The target is SEC, a putative UDP-N-acetylglucosamine--peptide N-acetylglucosaminyltransferase from flowering plants (Mesangiospermae), possibly just one domain of it: MHQGNYADAITCYTEVHRIDPTAADALVNRGNKFKEIDRVNEAIQDYVQAATIRPNMPEAHANLASAYKDSGLVETAIISYKQALRLRPDFPEATSCILYSVSVTRKTEMACFEMLKKLLEGK

The starting binder is a nanobody: EVQLVESGGGQVETGGSLRLSCQASGSTSSILAMAWFRQRPGKEREFVATIEWARGITTYGSSVKGRFTISRDNAKSTVYLQMNSLKPEDTAVYYCYALVGGGNSWGQGTQVTVSS

A model of the two together, with the target as the first chain:
């Protein structure tokens, strides 16, 4: 169920994007499924393309930032989270995603606190 | 803020090749991705290719995949579009685009004309 369910969803979103290349929502949804099965590079690819074709989509930037953070690219993640919060200042999923994801290690936890501090200070 | 300058456009015969360049200046440390879009006569602006900056991950529009290659030189903050096997349908104004943390930037465009 788990792998088959994700493969069916990925196939569906791939077909939506093929029919409508401007369907940024489909790219974000496909990226989310890729991330759930630990295919982070494919997720980044989808989130970047979504943010490129629809720059005013805060979810694309927040999800991209989460993928960068999970890959250890904390400075890049901060840049992407700032854009998400600029587009939608009350984006609690972005804040919660940072705190939630950082709880695993000391370095990850410290990087999350620094990123969150910068976002709250408006830098 | 990021300023973008395209170059390399021109006229070429069907089957020919051209290489576009786009150099970014200003706050280039905040670049997340750079991309090429194009606007064909009578059409809306459409996505051509993008390169994610930190890892170099590339994505292509279906009409150009296999013929166009996007690449980057991080030291020069420059993105390239190598266009091979050009067709008359590729005739368009090509725009450089930068996805940045502080906003989005567009170039002025460079004309590519592919003659029959």
């Amino acid at each position: 169920m788990h792998q088959g369910n994700y493969a069916d969803a990925i196939t569906c979103y791939t077909e939506v994007h093929r029919i409508d290349p401007t369907a940024a929502d489909a790219l974000v949804n496909r990226g989310n499924k890729f991330k759930e099965i630990d295919r982070v590079n494919e997720a980044i690819q989808d989130y970047v393309q979504a943010a490129t074709i629809r720059p005013n989509m805060p979810e694309a930037h927040a999800n991209l930032a989460s993928a960068y953070k999970d890959s250890g690219l904390v400075e890049t993640a901060i840049i992407s989270y700032k854009q998400a919060l600029r587009l939608r200042p009350d984006f609690p999923e972005a804040t919660s995603c940072i705190l939630y994801s950082v709880s695993v290690t000391r370095k990850t936890e410290m990087a999350c606190f620094e990123m969150l501090k910068k976002l709250l200070e408006g830098k | 803020e990021v300023q973008l300058v395209e170059s390399g456009g021109g006229q070429v015969e069907t089957g020919g090749s051209l290489r576009l360049s786009c150099q970014a200046s200003g706050s280039t440390s905040s670049i997340l991705a750079m991309a090429w879009f194009r606007q064909r006569p009578g059409k809306e602006r459409e996505f051509v290719a993008t390169i994610e900056w930190a890892r170099g991950i590339t994505t292509y529009g279906s009409s150009v995949k296999g013929r166009f290659t996007i690449s980057r030189d991080n030291a020069k903050s420059t993105v390239y579009l190598q266009m091979n096997s050009l067709k008359p349908e590729d005739t368009a104004v090509y725009y450089c685009y930068a996805l940045v943390g502080g906003g989005n930037s567009w170039g002025q465009g460079t004309q590519v004309t592919v003659s029959s």

The site is largely helical. The nanobody's CDR2 loop lies against the target's Ile44, Gln45, Val48 and Tyr68, CDR1 meets Ile79 and Ser80, and CDR3 and the framework cover the area around Thr52. Numbering is sequential along each chain, with no antibody scheme applied.

Every structure and outcome here comes from prediction, and none from a binding experiment. Each mutant is built on, and compared with, the best nanobody so far, called the parent.

## Mutant 1: position 102

Problem: p.Gly102Arg replaces a CDR3 glycine that grazes the target's Gln83 and Arg86. True or false: mutant and parent are predicted to bind about equally?

Solution: False; predicted binding is worse, with no reliable pose. A positive charge near the target's Arg86 may be repelled.

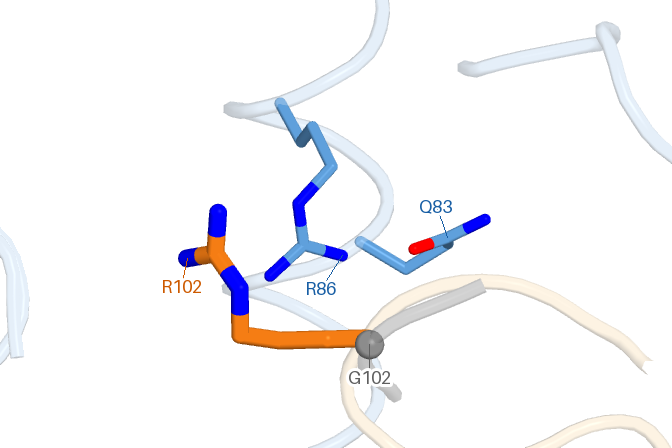
p.Gly102Arg overlaid on the parent's pose, with the old residue gray, the new one orange, and the target's Gln83 and Arg86 blue. The close-ups each come from a single predicted structure, whose polar contacts are dashed; some don't hold up in repeat predictions, and the text doesn't count them.

## Mutant 2: positions 97, 99 and 101

Problem: In CDR3, Tyr97 rests on the target's Thr52, Leu99 on Ala51 and His61, and Gly101 skims Ile79, Gln83 and Arg86. Does p.Tyr97Phe/p.Leu99Thr/p.Gly101Ser hurt or help predicted binding?

Solution: It hurts, leaving the pose uncertain. Threonine offers less nonpolar surface than leucine, but any of these mutations could be responsible.

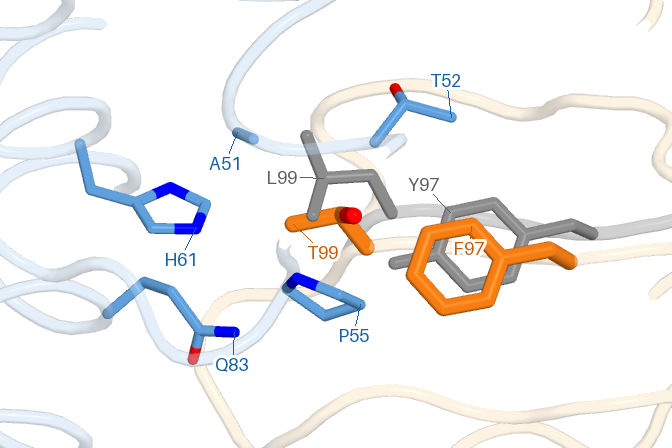
p.Tyr97Phe/p.Leu99Thr near the target's Ala51, Thr52 and His61.

## Mutant 3: positions 52, 57 and 103

Problem: In CDR2, Glu52 lies against the target's Ile44, Val48 and Tyr68, hydrogen-bonding to the tyrosine, while Ile57 meets Asn41, Ile44 and Gln45. CDR3's Gly103 brushes Gln83 and Arg86. Is p.Glu52Ile/p.Ile57Gln/p.Gly103Asn a poorer predicted binder than the parent?

Solution: Yes, far poorer, and it has no dependable pose. Removing a hydrogen-bonding group and a nonpolar side chain together may unsettle CDR2.

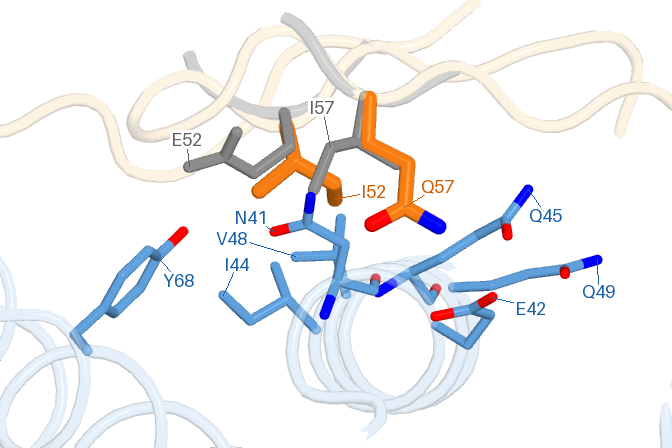
p.Glu52Ile/p.Ile57Gln overlaid on the parent's pose, near the target's Ile44, Gln45 and Tyr68.

## Mutant 4: positions 57, 100 and 102

Problem: p.Ile57Val/p.Val100Leu/p.Gly102Tyr trims the isoleucine lying on the target's Asn41, Ile44 and Gln45, and enlarges two CDR3 residues that graze Gln83. True or false: predicted binding stays about the same?

Solution: False; it is much worse, and the placement is unreliable. Lost packing in CDR2 and crowding in CDR3 are both plausible.

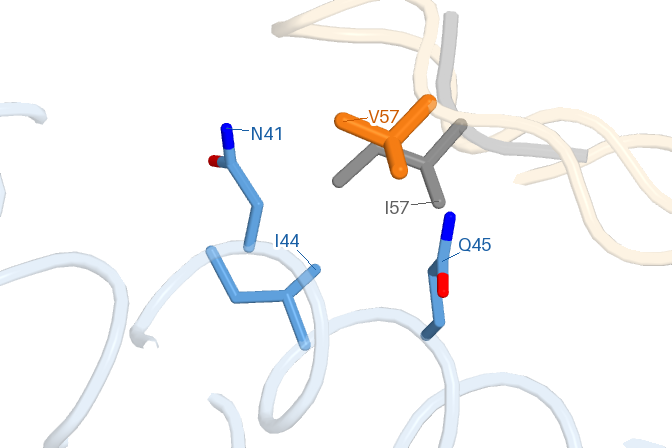
p.Ile57Val beside the target's Asn41, Ile44 and Gln45.

## Mutant 5: positions 55 and 101

Problem: CDR2's Arg55 hydrogen-bonds to the target's Asn41 and Ser71 and leans on Leu73; Gly101 sits at the edge of Ile79, Gln83 and Arg86. Does p.Arg55Leu/p.Gly101Arg hurt or help predicted binding?

Solution: It hurts badly, and no clear pose emerges. Leucine cannot supply those hydrogen bonds, and the new arginine may repel the target's Arg86.

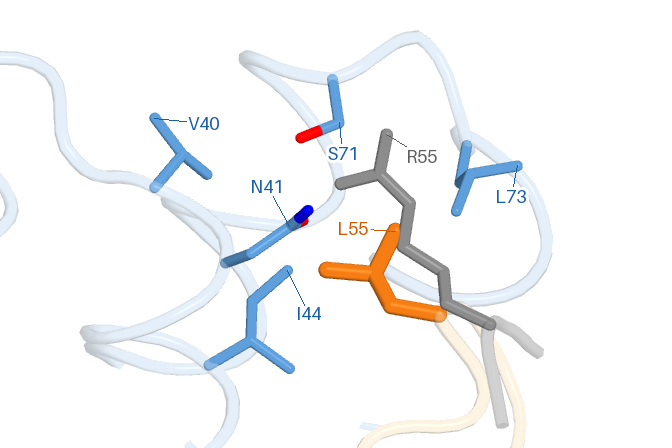
p.Arg55Leu overlaid on the parent's pose, near the target's Asn41, Ser71 and Leu73.

## Mutant 6: position 57

Problem: p.Ile57His changes only the side chain resting on the target's Asn41, Ile44 and Gln45. Is the mutant a poorer predicted binder?

Solution: Yes, much poorer, with no trustworthy pose. A flat, polar ring probably fits the target's Ile44 less well than a branched hydrocarbon does.

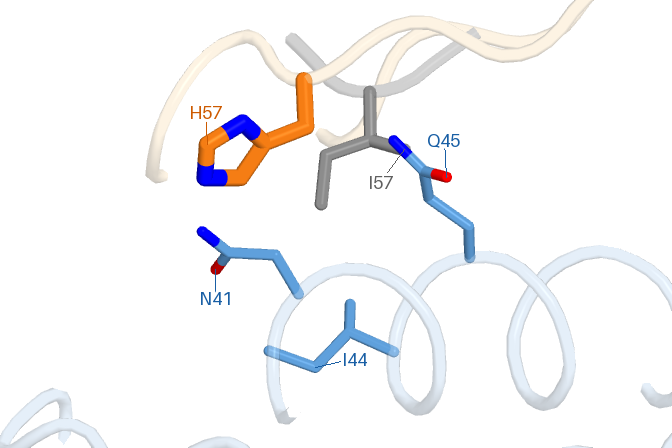
p.Ile57His beside the target's Asn41, Ile44 and Gln45.

## Mutant 7: position 32

Problem: p.Leu32Arg replaces the CDR1 leucine nestled against the target's Ile79 and Ser80. True or false: mutant and parent are predicted to bind about equally?

Solution: False; predicted binding is worse and the pose is in doubt. Burying a charge against isoleucine is likely to be costly.

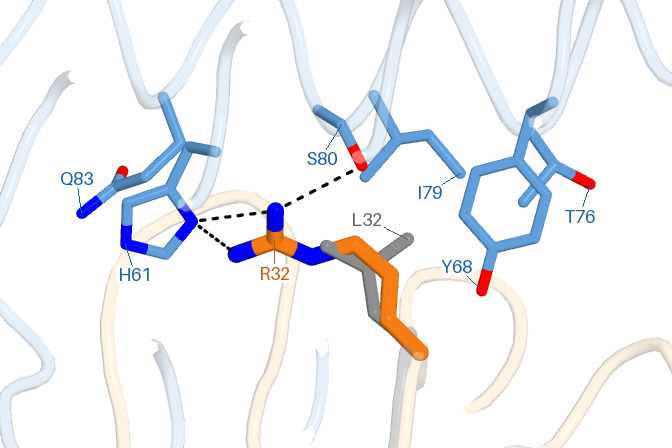
p.Leu32Arg near the target's Ile79 and Ser80.

## Mutant 8: position 101

Problem: Gly101 makes only glancing contact with the target's Ile79, Gln83 and Arg86. Does p.Gly101Val hurt or help predicted binding?

Solution: It hurts, and the model cannot place the nanobody confidently. Serine and arginine here also belonged to losing mutants, so the loop may need glycine's small size or backbone freedom.

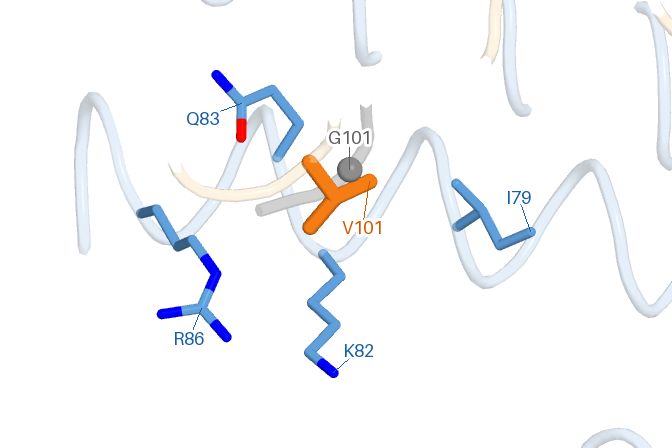
p.Gly101Val near the target's Ile79, Gln83 and Arg86.

## Mutant 9: position 52

Problem: p.Glu52Asp shortens the acid that touches the target's Ile44 and Val48 and hydrogen-bonds to Tyr68. Is the mutant a poorer predicted binder?

Solution: No, it is a better one, and becomes the parent. Asp52 keeps the hydrogen bond but withdraws from Ile44 and Val48, while the nanobody's Thr50 now meets Val48. The shorter acid may keep its charge clear of that nonpolar patch.

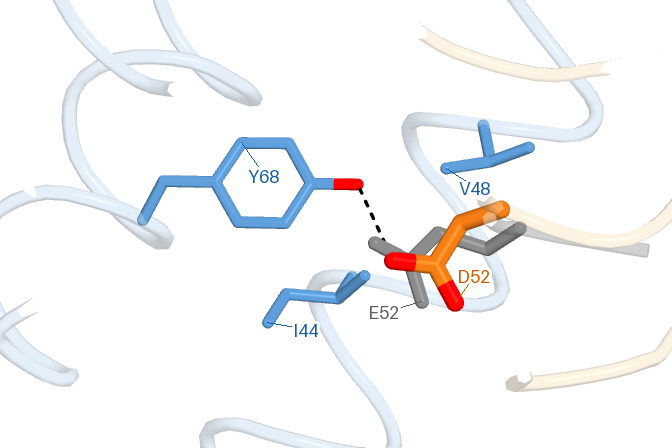
p.Glu52Asp with the target's Ile44, Val48 and Tyr68.

## Mutant 10: positions 32 and 50

Problem: Leu32 sits on the target's Ile79 and Ser80, and CDR2's Thr50 on Val48. True or false: p.Leu32Tyr/p.Thr50Asn leaves predicted binding about the same?

Solution: False; it is worse. Tyr32 keeps the old contacts, adds the target's Leu64 and Gln83, and hydrogen-bonds to His61. Asn50 stays on Val48 and hydrogen-bonds to Thr52. The nanobody's Tyr97 gains the target's Pro55, while Leu99 loses His61. These mostly richer contacts do not explain the decline.

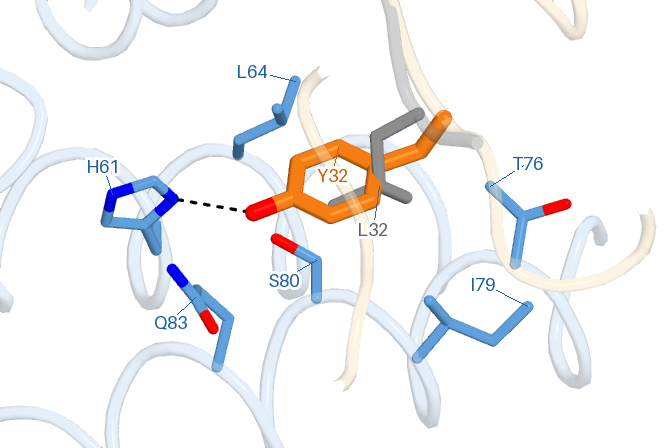
p.Leu32Tyr among the target's His61, Leu64, Ile79, Ser80 and Gln83.

## Mutant 11: positions 32 and 54

Problem: Leu32 contacts the target's Ile79 and Ser80, while CDR2's Ala54 only just reaches Tyr68, Leu73 and Thr76. Does p.Leu32Ile/p.Ala54Pro hurt or help predicted binding?

Solution: It helps, and both mutations carry forward. Ile32 keeps leucine's partners, and Pro54 settles against the residues alanine only grazed. Proline may fill a gap and stiffen the loop, though neither mutation is tested alone.

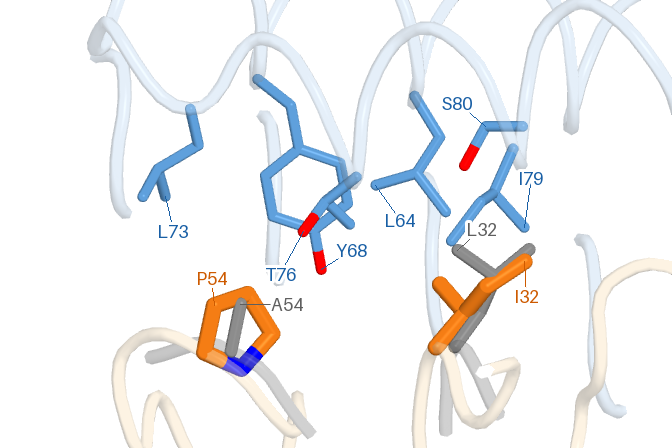
p.Leu32Ile/p.Ala54Pro with the target's Tyr68, Leu73, Thr76, Ile79 and Ser80.

## Mutant 12: positions 32, 102 and 103

Problem: p.Ile32Asp/p.Gly102Ser/p.Gly103Ser replaces the isoleucine on the target's Ile79 and Ser80, plus two glycines skimming Gln83 and Arg86. Is it a poorer predicted binder?

Solution: Yes, far poorer, with no settled pose. A charge beside the target's Ile79 is one suspect, though the serines may also restrict CDR3.

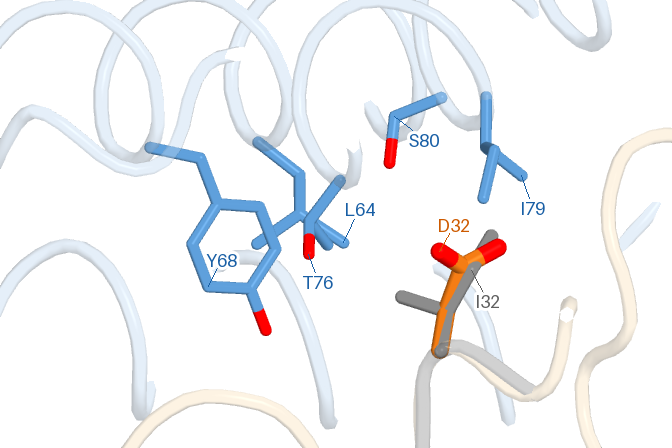
p.Ile32Asp overlaid on the parent's pose, near the target's Ile79 and Ser80.

## Mutant 13: position 32

Problem: p.Ile32Gln puts a neutral amide in place of the isoleucine touching the target's Ile79 and Ser80. True or false: predicted binding stays about the same?

Solution: False; it is much worse, and the pose is unreliable. Even without a charge, polarity seems unwelcome here.

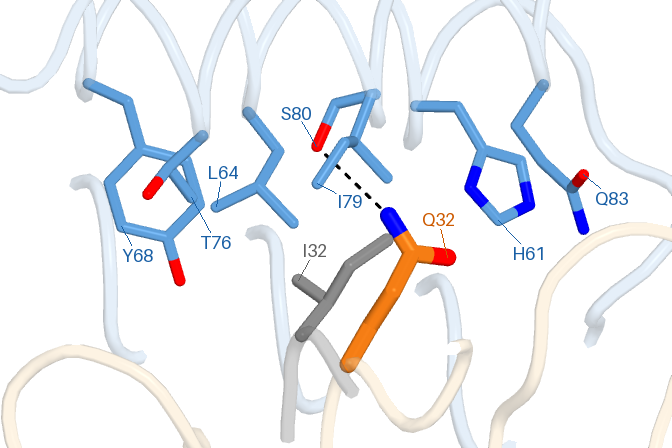
p.Ile32Gln near the target's Ile79 and Ser80.

## Mutant 14: positions 54, 57 and 99

Problem: Pro54 lies on the target's Tyr68, Leu73 and Thr76, Ile57 on Asn41, Ile44 and Gln45, and Leu99 on His61. Does p.Pro54Arg/p.Ile57Trp/p.Leu99Phe hurt or help predicted binding?

Solution: It hurts greatly, and no convincing pose appears. Every replacement is larger, so crowding is plausible, but no single one can be blamed.

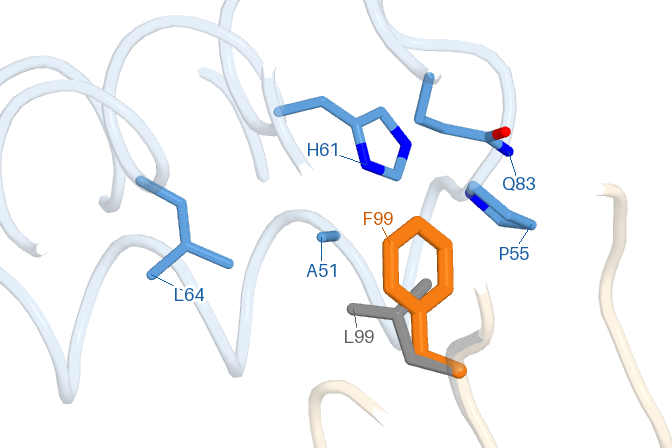
p.Leu99Phe overlaid on the parent's pose, near the target's Ala51, His61 and Leu64.

## Mutant 15: position 32

Problem: p.Ile32Trp swaps the isoleucine against the target's Ile79 and Ser80 for a large aromatic. Is the mutant a poorer predicted binder?

Solution: Yes, much poorer, and its placement is uncertain. Hydrophobicity alone is apparently not enough; the rigid double ring may not fit.

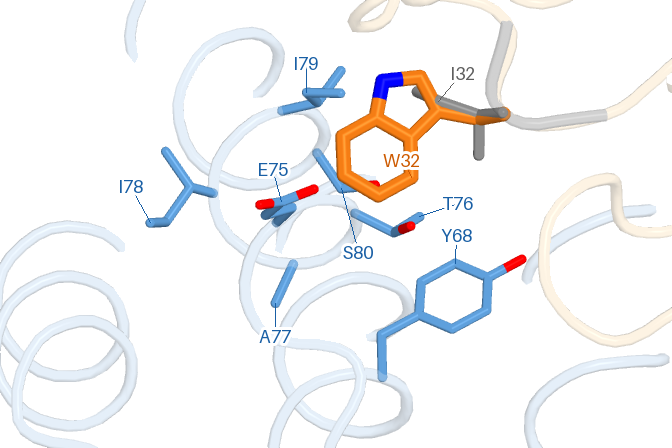
p.Ile32Trp overlaid on the parent's pose, near the target's Thr76, Ile79 and Ser80.

## Mutant 16: position 57

Problem: Ile57 still rests on the target's Asn41, Ile44 and Gln45. True or false: p.Ile57Gln on its own leaves predicted binding about the same?

Solution: False; it is far worse. Gln57 merely brushes the target's Gln45. With valine, histidine and tryptophan also in losing mutants, this pose seems to want both isoleucine's size and its nonpolar character.

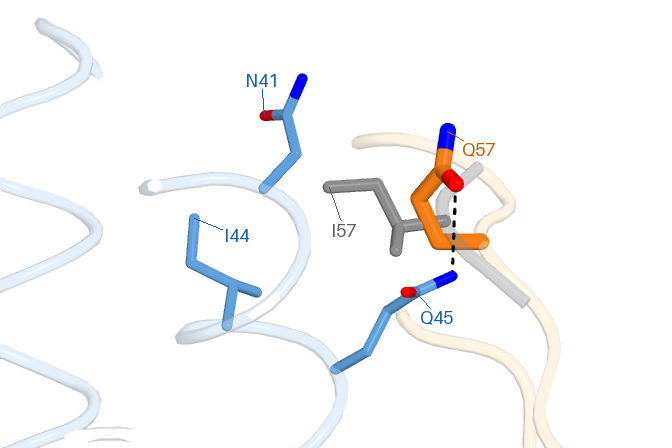
p.Ile57Gln beside the target's Asn41, Ile44 and Gln45.

## Mutant 17: positions 52, 55 and 103

Problem: Asp52 touches and hydrogen-bonds to the target's Tyr68. Arg55 hydrogen-bonds to Asn41 and Ser71 and leans on Leu73, while Gly103 grazes Gln83 and Arg86. Does p.Asp52Tyr/p.Arg55Lys/p.Gly103Tyr hurt or help predicted binding?

Solution: It helps, making this the new parent, and the pose shifts. Tyr52 lies on the target's Gln45 and Val48, Lys55 hydrogen-bonds to Gln45, and Tyr103 covers Ile79.

Unchanged residues move too. Ile32 leaves the target's Ile79 and Ser80 for Val48, Phe37 trades Thr52 for Pro55, and Ala33 picks up Thr52. The tyrosine rings may cover nonpolar surface well in this arrangement, but the credit belongs to the combination.

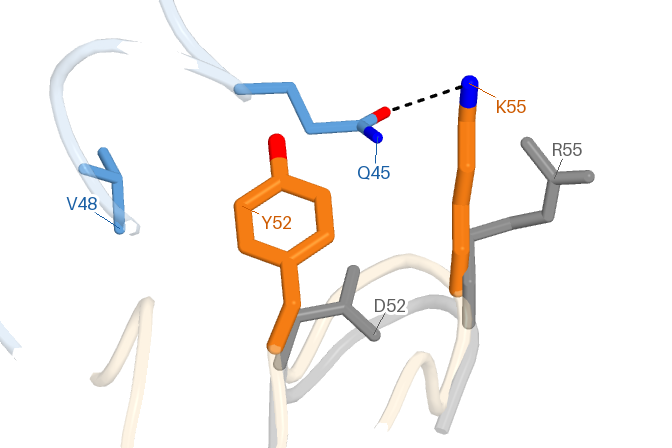
p.Asp52Tyr/p.Arg55Lys near the target's Gln45 and Val48, with the parent overlaid on the mutant's pose.

## Mutant 18: position 32

Problem: p.Ile32Met replaces the isoleucine that now rests on the target's Val48. Is the mutant a poorer predicted binder?

Solution: No, it is a better one, and the mutation stays. Met32 keeps the contact with Val48, and the nanobody's Tyr52 also reaches the target's Gln49. A flexible, unbranched nonpolar chain may let the surfaces settle together more comfortably.

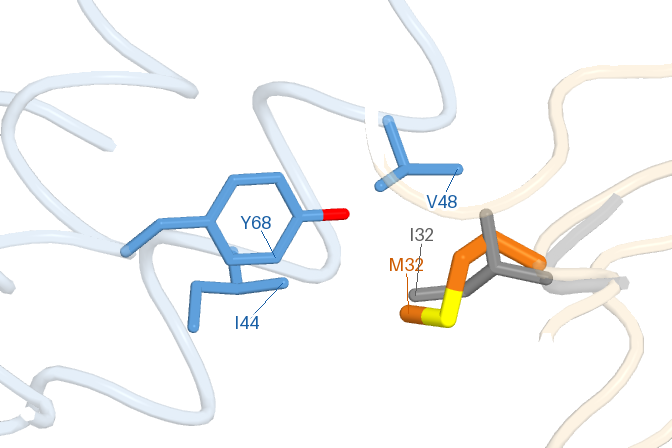
p.Ile32Met with the target's Ile44, Val48 and Tyr68.

## What this target wants

The best design is mutant 18, which differs from the start by p.Leu32Met/p.Glu52Tyr/p.Ala54Pro/p.Arg55Lys/p.Gly103Tyr. It is predicted to bind far better than the starting nanobody, with a confidently modelled interface.

Its sequence: EVQLVESGGGQVETGGSLRLSCQASGSTSSIMAMAWFRQRPGKEREFVATIYWPKGITTYGSSVKGRFTISRDNAKSTVYLQMNSLKPEDTAVYYCYALVGGYNSWGQGTQVTVSS

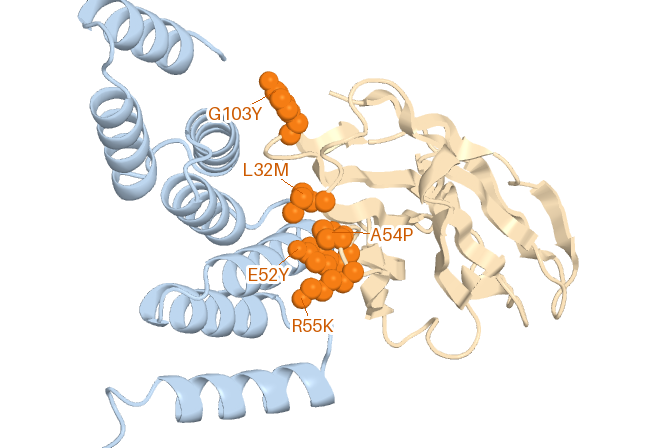
The final complex, with the target pale blue, the nanobody pale orange, and side chains that differ from the start as orange spheres.

The predictions favor nonpolar cover for the target's Val48, supplied by the nanobody's Met32, Tyr52 and Leu99. Aromatic rings surround that center: Phe37, Tyr97 and Trp106 on the target's Pro55, Phe47 on Thr22 and Ile53, and Tyr103 on Ile79. The nanobody's small Ala33 joins Tyr97 on the target's Thr52, and Thr59 meets Pro21. Hydrogen bonds link Lys55 to the target's Gln45, and the backbone of Gly101 to Tyr68.

On the nanobody, the predictions favor a medium-sized, nonaromatic hydrophobic residue at 32 and glycine at 101. Tyrosines at 52 and 103 and a hydrogen-bond donor at 55 are supported as a set. They disfavor charge, polarity or large rings at 32, arginine at 102, and replacing Ile57. Those setbacks all precede the shift in pose, after which Ile57 is no longer a main contact, so they apply most firmly to the original arrangement.